# Mutating a nanobody against ribosomal RNA large subunit methyltransferase H

Target, from the Jonquetella enzyme: MKLLVAAVGRPKEAFILQGVASYLERLRPFMAASLTLIPDGRLGKLDRLRRMEAEGAEILKLLGDRDQLIALDERGRTFTSEAFSKELFSQLDSSPGRLVLLIGGPWGISPQVKERASSLWSLSSLTFPHELALLVLAEQLYRAASIRAGTGYHHP

Starting nanobody: QVQLVESGGGLAKPGGSLRLSCVATGTGFTILTMGWYRQAPGKDRELVAEINRYGRIKYADSVKGRFTISRDDAKNAVYLQMSDLKSEDTAVYYCNIFLPIESGGRLTLDTYWGQGTRVTVSS

Residues are numbered sequentially along each chain, without an antibody numbering scheme. All structures and binding outcomes here were computed, and none was measured.

## The site

The site combined a helical face of the target, bearing Leu17, Ala21, Leu24, Glu25 and Arg28, with a strand running from Ala33 to Ile38 and a loop residue, Arg10. It thus offered hydrophobic surface, charged side chains and backbone groups available for hydrogen bonding. The starting nanobody met it mainly through CDR3, the third of its binding loops. Each variant was built on, and compared with, the best design so far, called the template.

## Thr33Lys + Glu102Tyr

Binder Thr33, in CDR1, hydrogen-bonded to target Glu25, while Glu102, in CDR3, formed a salt bridge with target Arg10. In the Thr33Lys + Glu102Tyr mutant, predicted binding was greatly diminished, and the starting design remained the template.

No reliable bound structure emerged. Losing the salt bridge may have hurt, as may placing a long, positive lysine near target Arg28, but the two effects could not be separated.

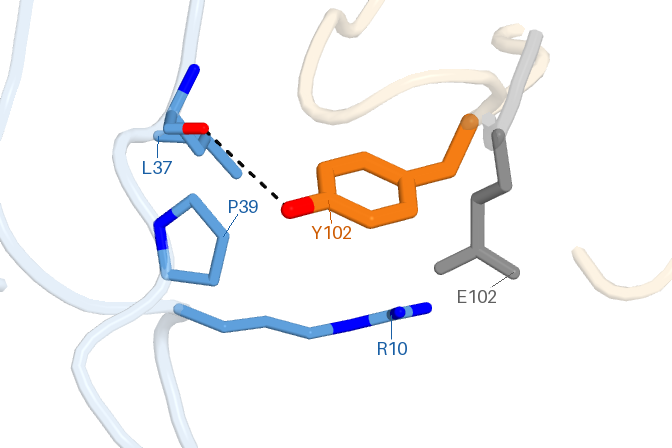
Glu102Tyr with target Arg10, Leu37 and Pro39, showing the old side chain in gray, the new one in orange and target residues in blue. Only one of the repeated predictions is pictured each time, with dashes for its possible hydrogen bonds; the text counts only contacts that most of the models share.

## Thr111Asp

Binder Thr111, in CDR3, hydrogen-bonded to target Arg28. Introducing Thr111Asp left predicted binding about steady, and the template was retained.

The aspartate made a salt bridge with that arginine, while binder Leu107 lost its packing against target Arg10. A charged pair need not outperform a neutral hydrogen bond, since charges are costly to withdraw from water.

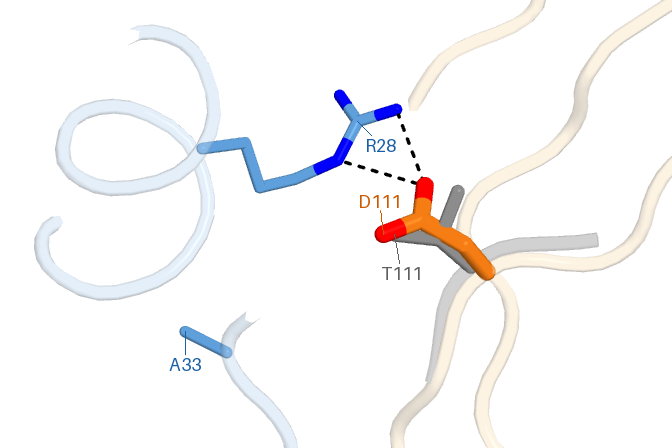
Thr111Asp with target Arg28 and Ala33.

## Leu32Tyr + Ile101Leu

Binder Leu32, in CDR1, only grazed target Ala21 and Glu25, and Ile101, in CDR3, had no consistent partner. Upon Leu32Tyr + Ile101Leu, the complex was predicted to form about as readily, and neither mutation was kept.

The tyrosine settled against target Ala21, but binder Arg106 and Leu107 lost their packing with target Leu62 and Arg10, respectively. Gains and losses may have cancelled.

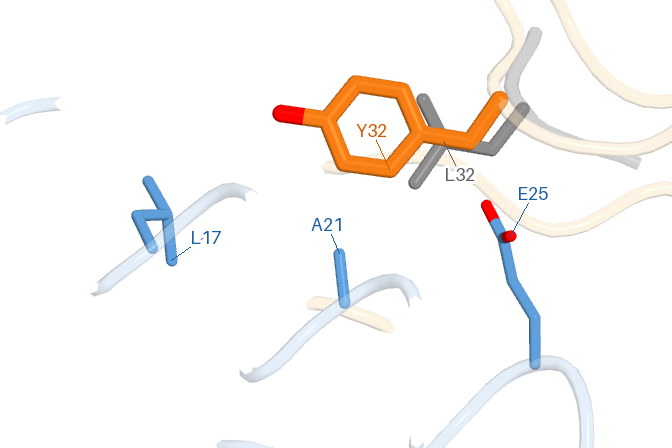
Leu32Tyr with target Leu17, Ala21 and Glu25.

## Lys58Tyr + Leu109Thr

Binder Lys58, in CDR2, brushed target Pro29. Binder Leu109, in CDR3, lay against target Ala21 and Leu35 and hydrogen-bonded to the latter, backbone to backbone. With Lys58Tyr + Leu109Thr, the nanobody was expected to grip far worse, and the pair was discarded.

The variant could not be placed on the target with confidence. Shorter, more polar threonine probably filled the leucine's hydrophobic space poorly, although Lys58Tyr may also have contributed.

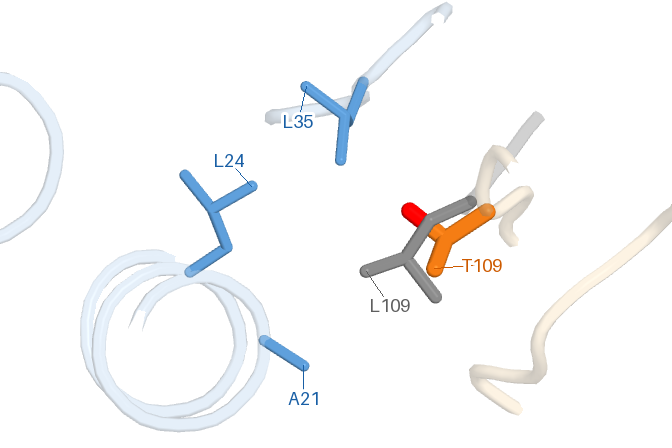
Leu109Thr, laid onto the template's pose, with target Ala21, Leu24 and Leu35.

## Gly104Tyr

Binder Gly104, in CDR3, made only glancing contact with target Pro39. According to the structural model, Gly104Tyr left binding essentially unaffected, so the template stood.

The tyrosine found no lasting contact. Its ring presumably lay outside the interface, where extra bulk offered little.

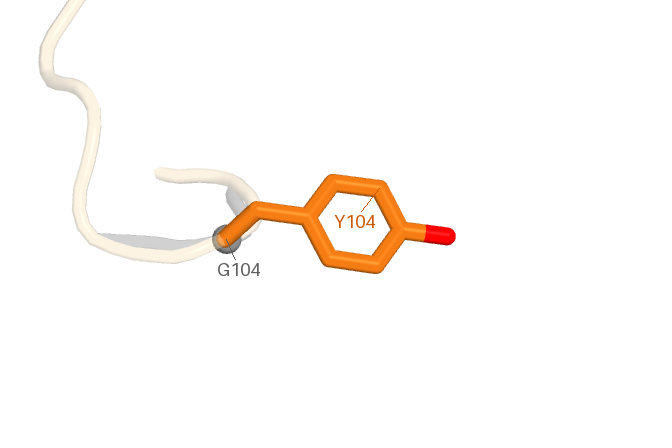
Gly104Tyr, with no target residue near enough to draw.

## Ile97Asp + Phe98Leu

In the binder's CDR3, Ile97 lightly touched target Arg28, while Phe98 rested on target Leu24, Glu25 and Arg28. The Ile97Asp + Phe98Leu mutant showed sharply diminished predicted binding and was dropped.

Its binding geometry was uncertain. Leucine may have covered the helix less well than the broad ring, or the charged aspartate may have unsettled the base of the loop.

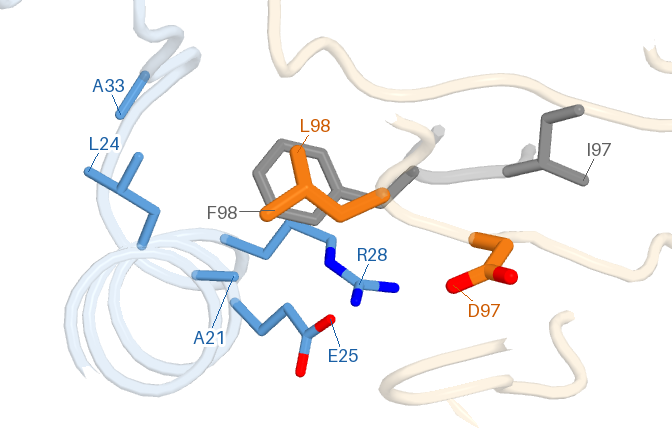
Ile97Asp + Phe98Leu with target Ala21, Leu24, Glu25, Arg28 and Ala33.

## Phe98Arg

This variant changed only binder Phe98, the ring lying across target Leu24, Glu25 and Arg28. Introducing Phe98Arg gave far looser predicted binding, and phenylalanine stayed.

There was no dependable complex to inspect. Arginine could in principle pair with target Glu25, but it probably sacrificed hydrophobic packing and brought a like charge close to target Arg28.

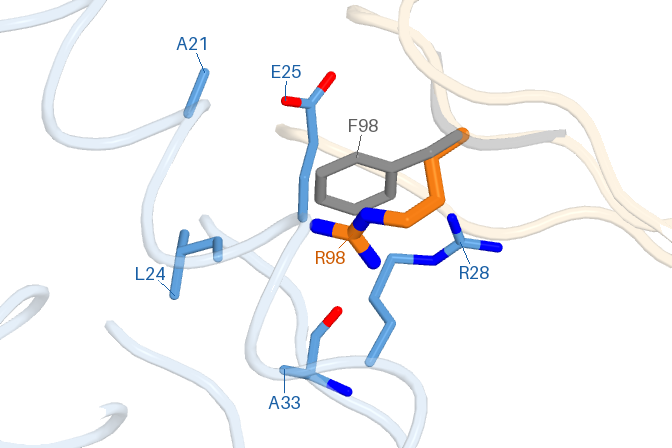
Phe98Arg, laid onto the template's pose, with target Ala21, Leu24, Glu25, Arg28 and Ala33.

## Asp110Gly

Binder Asp110, in CDR3, sat against Ser34 of the target strand. Upon Asp110Gly, the complex was predicted to form much less readily, and the mutation was rejected.

The prediction settled on no trustworthy arrangement. Glycine removes the side chain and frees the backbone, which may have loosened the segment that paired with the strand.

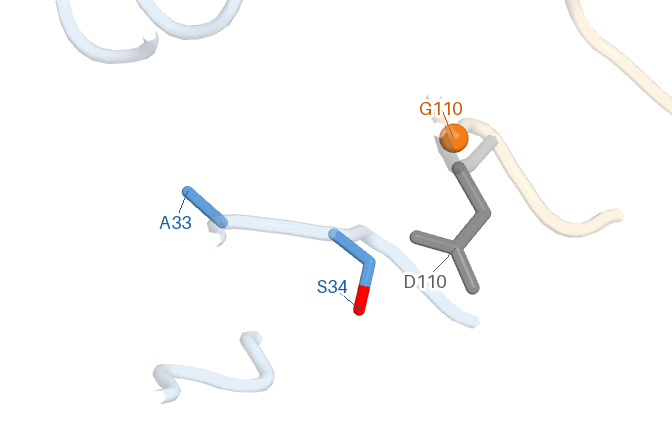
Asp110Gly with target Ala33 and Ser34.

## Arg53Ser

Binder Arg53, in CDR2, scarcely reached target Gln18. With Arg53Ser, the modelled grip was worse, so arginine remained.

Serine made no persistent contact, and binder Leu107 no longer packed against target Arg10. That packing had also vanished in variants with unchanged outcomes, so the contacts did not readily explain the decline.

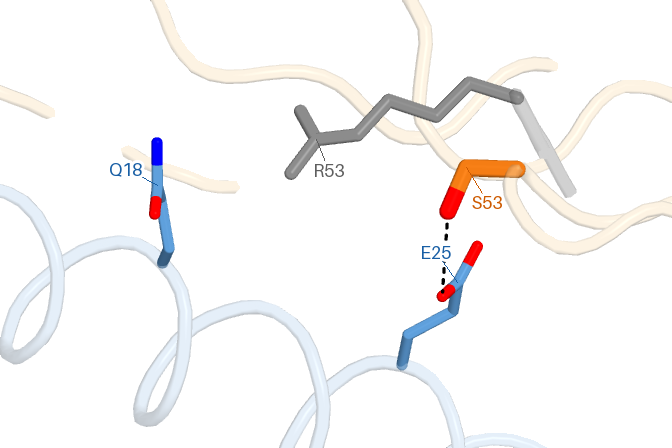
Arg53Ser with target Gln18 and Glu25.

## Leu107Gly

Binder Leu107, in CDR3, nestled among target Arg10, Leu17 and Leu37, and shared a backbone hydrogen bond with the last. According to the model, Leu107Gly greatly decreased binding, and leucine was kept.

No convincing complex was obtained. Glycine can still make backbone hydrogen bonds, so the likelier costs were lost hydrophobic packing and a floppier loop.

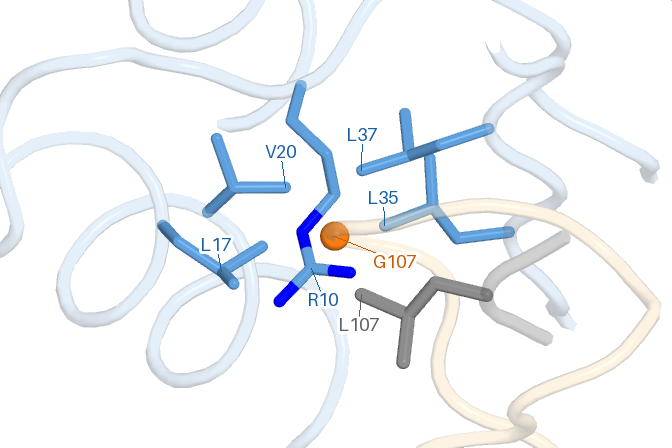
Leu107Gly, laid onto the template's pose, with target Arg10, Leu17, Val20, Leu35 and Leu37.

## Tyr54Gly

Binder Tyr54, in CDR2, had no stable contact with the target. In the Tyr54Gly mutant, predicted binding was enhanced, and this variant became the template.

Glycine found no partner either, and binder Leu107 lost its packing against target Arg10. The contacts did not account for the gain, though glycine might have let CDR2 adopt a more comfortable shape.

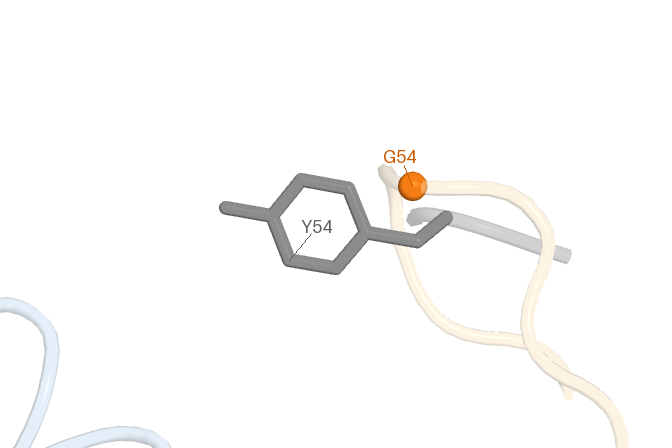
Tyr54Gly, with no target residue close enough to show.

## Pro100Met + Thr111Asp

In the binder's CDR3, Pro100 lacked a regular partner, while Thr111 hydrogen-bonded to target Arg28. Introducing Pro100Met + Thr111Asp gave tighter predicted binding, and both mutations joined Tyr54Gly in the template.

Methionine reached target Leu17, and aspartate again formed a salt bridge with target Arg28. Binder Arg106 and Leu109 also gained packing against target Thr36 and Leu24, respectively. Since Thr111Asp alone had made little difference, methionine's hydrophobic contact was a plausible contributor, but Pro100Met was never tested alone and the two may have cooperated.

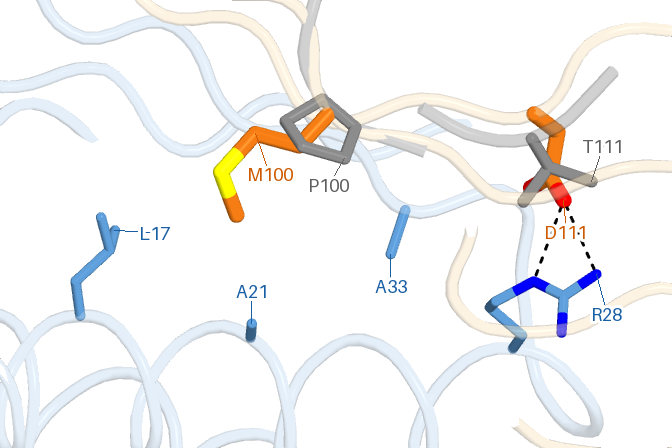
Pro100Met + Thr111Asp with target Leu17, Ala21, Arg28 and Ala33.

## Asn96Trp

Binder Asn96, at the start of CDR3, hydrogen-bonded to target Arg28. Upon Asn96Trp, the complex was predicted to form less readily, and the template was unchanged.

Tryptophan traded that bond for packing against target Glu25 and Arg28. Binder Tyr37, Phe98 and Leu107 gained packing with target Arg28, Ala21 and Arg10, respectively, while binder Phe98, Met100 and Glu102 lost theirs with target Arg28, Leu17 and Arg10. The bulky ring apparently displaced its neighbors into a poorer overall fit.

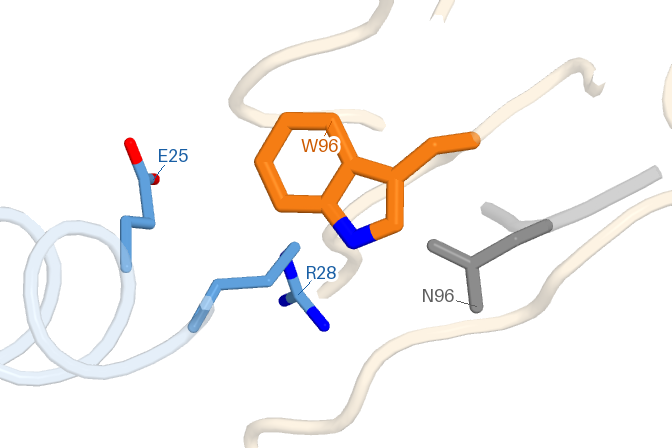
Asn96Trp with target Glu25 and Arg28.

## Leu32Phe

Binder Leu32, in CDR1, still only skimmed target Ala21 and Glu25. With Leu32Phe, the modelled grip was about the same, so leucine stayed.

Phenylalanine leaned on target Ala21, as tyrosine had. Neither variant improved, suggesting that this small added contact was worth little.

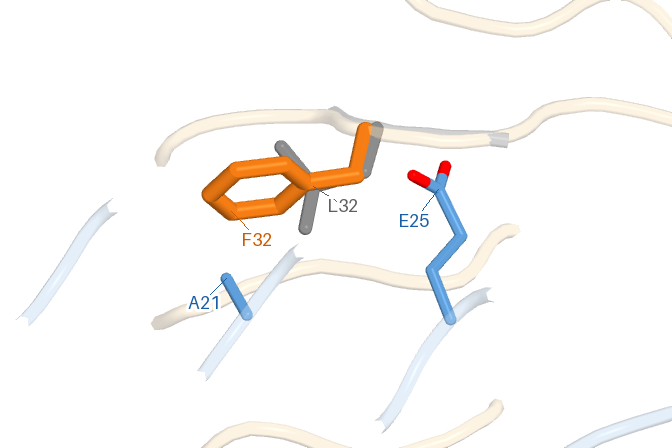
Leu32Phe with target Ala21 and Glu25.

## Thr33Val

Binder Thr33, in CDR1, hydrogen-bonded to target Glu25 and lay against both that residue and target Arg28. According to the structural model, Thr33Val increased binding, and the mutation was carried forward.

Valine, which has a methyl group in place of threonine's hydroxyl, preserved the packing, while binder Asn52, in CDR2, picked up a hydrogen bond to target Glu25. The swap probably kept the fit and made the position easier to bury, without leaving the glutamate unpartnered.

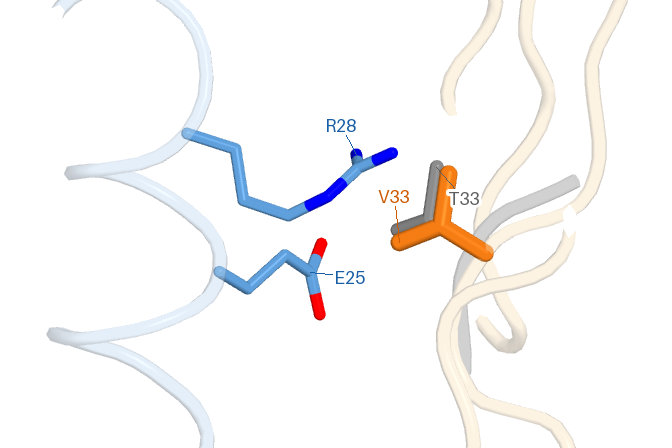
Thr33Val with target Glu25 and Arg28.

## The final design

The best design carried Thr33Val + Tyr54Gly + Pro100Met + Thr111Asp. It was predicted to bind far better than the starting nanobody, with a confidently modelled interface.

Final nanobody: QVQLVESGGGLAKPGGSLRLSCVATGTGFTILVMGWYRQAPGKDRELVAEINRGGRIKYADSVKGRFTISRDDAKNAVYLQMSDLKSEDTAVYYCNIFLMIESGGRLTLDDYWGQGTRVTVSS

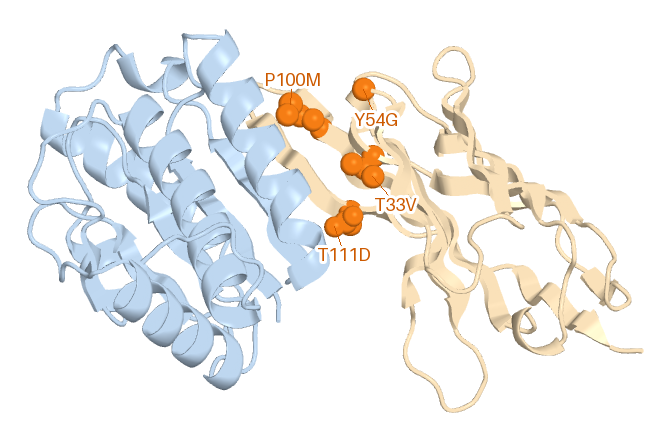
The whole final complex, with the target in pale blue, the binder in pale orange and the mutated side chains as orange spheres.

## What this target wants from a binder

The predictions favored a CDR3 that paired with the target strand and laid hydrophobic side chains against the helix. Binder Leu107 and Leu109 did both, making backbone hydrogen bonds to target Leu37 and Leu35, with binder Asp110 alongside target Ser34. The aromatic ring of binder Phe98 covered target Leu24, Glu25 and Arg28, supported by the binder's compact Val33, while binder Met100 extended the packing to target Leu17.

Around this core, the favored design gave the target's charges complementary partners. Target Arg28 met binder Glu50, Asn96 and Asp111, and target Glu25 met binder Asn52 and Arg56. Target Arg10 and Glu58 paired with binder Glu102 and Arg106, respectively.

In the binder, the predictions disfavored glycine at 107 or 110, arginine at 98 and bulky tryptophan at 96. Lysine at 33, aspartate at 97, leucine at 98, tyrosine at 58 or 102 and threonine at 109 remained suspect, having been tried only in pairs. Extra rings at 32 and 104 offered little. Arginine over serine at 53 and glycine over tyrosine at 54 were preferred despite little or no target contact, so positions beyond the visible interface also deserve testing.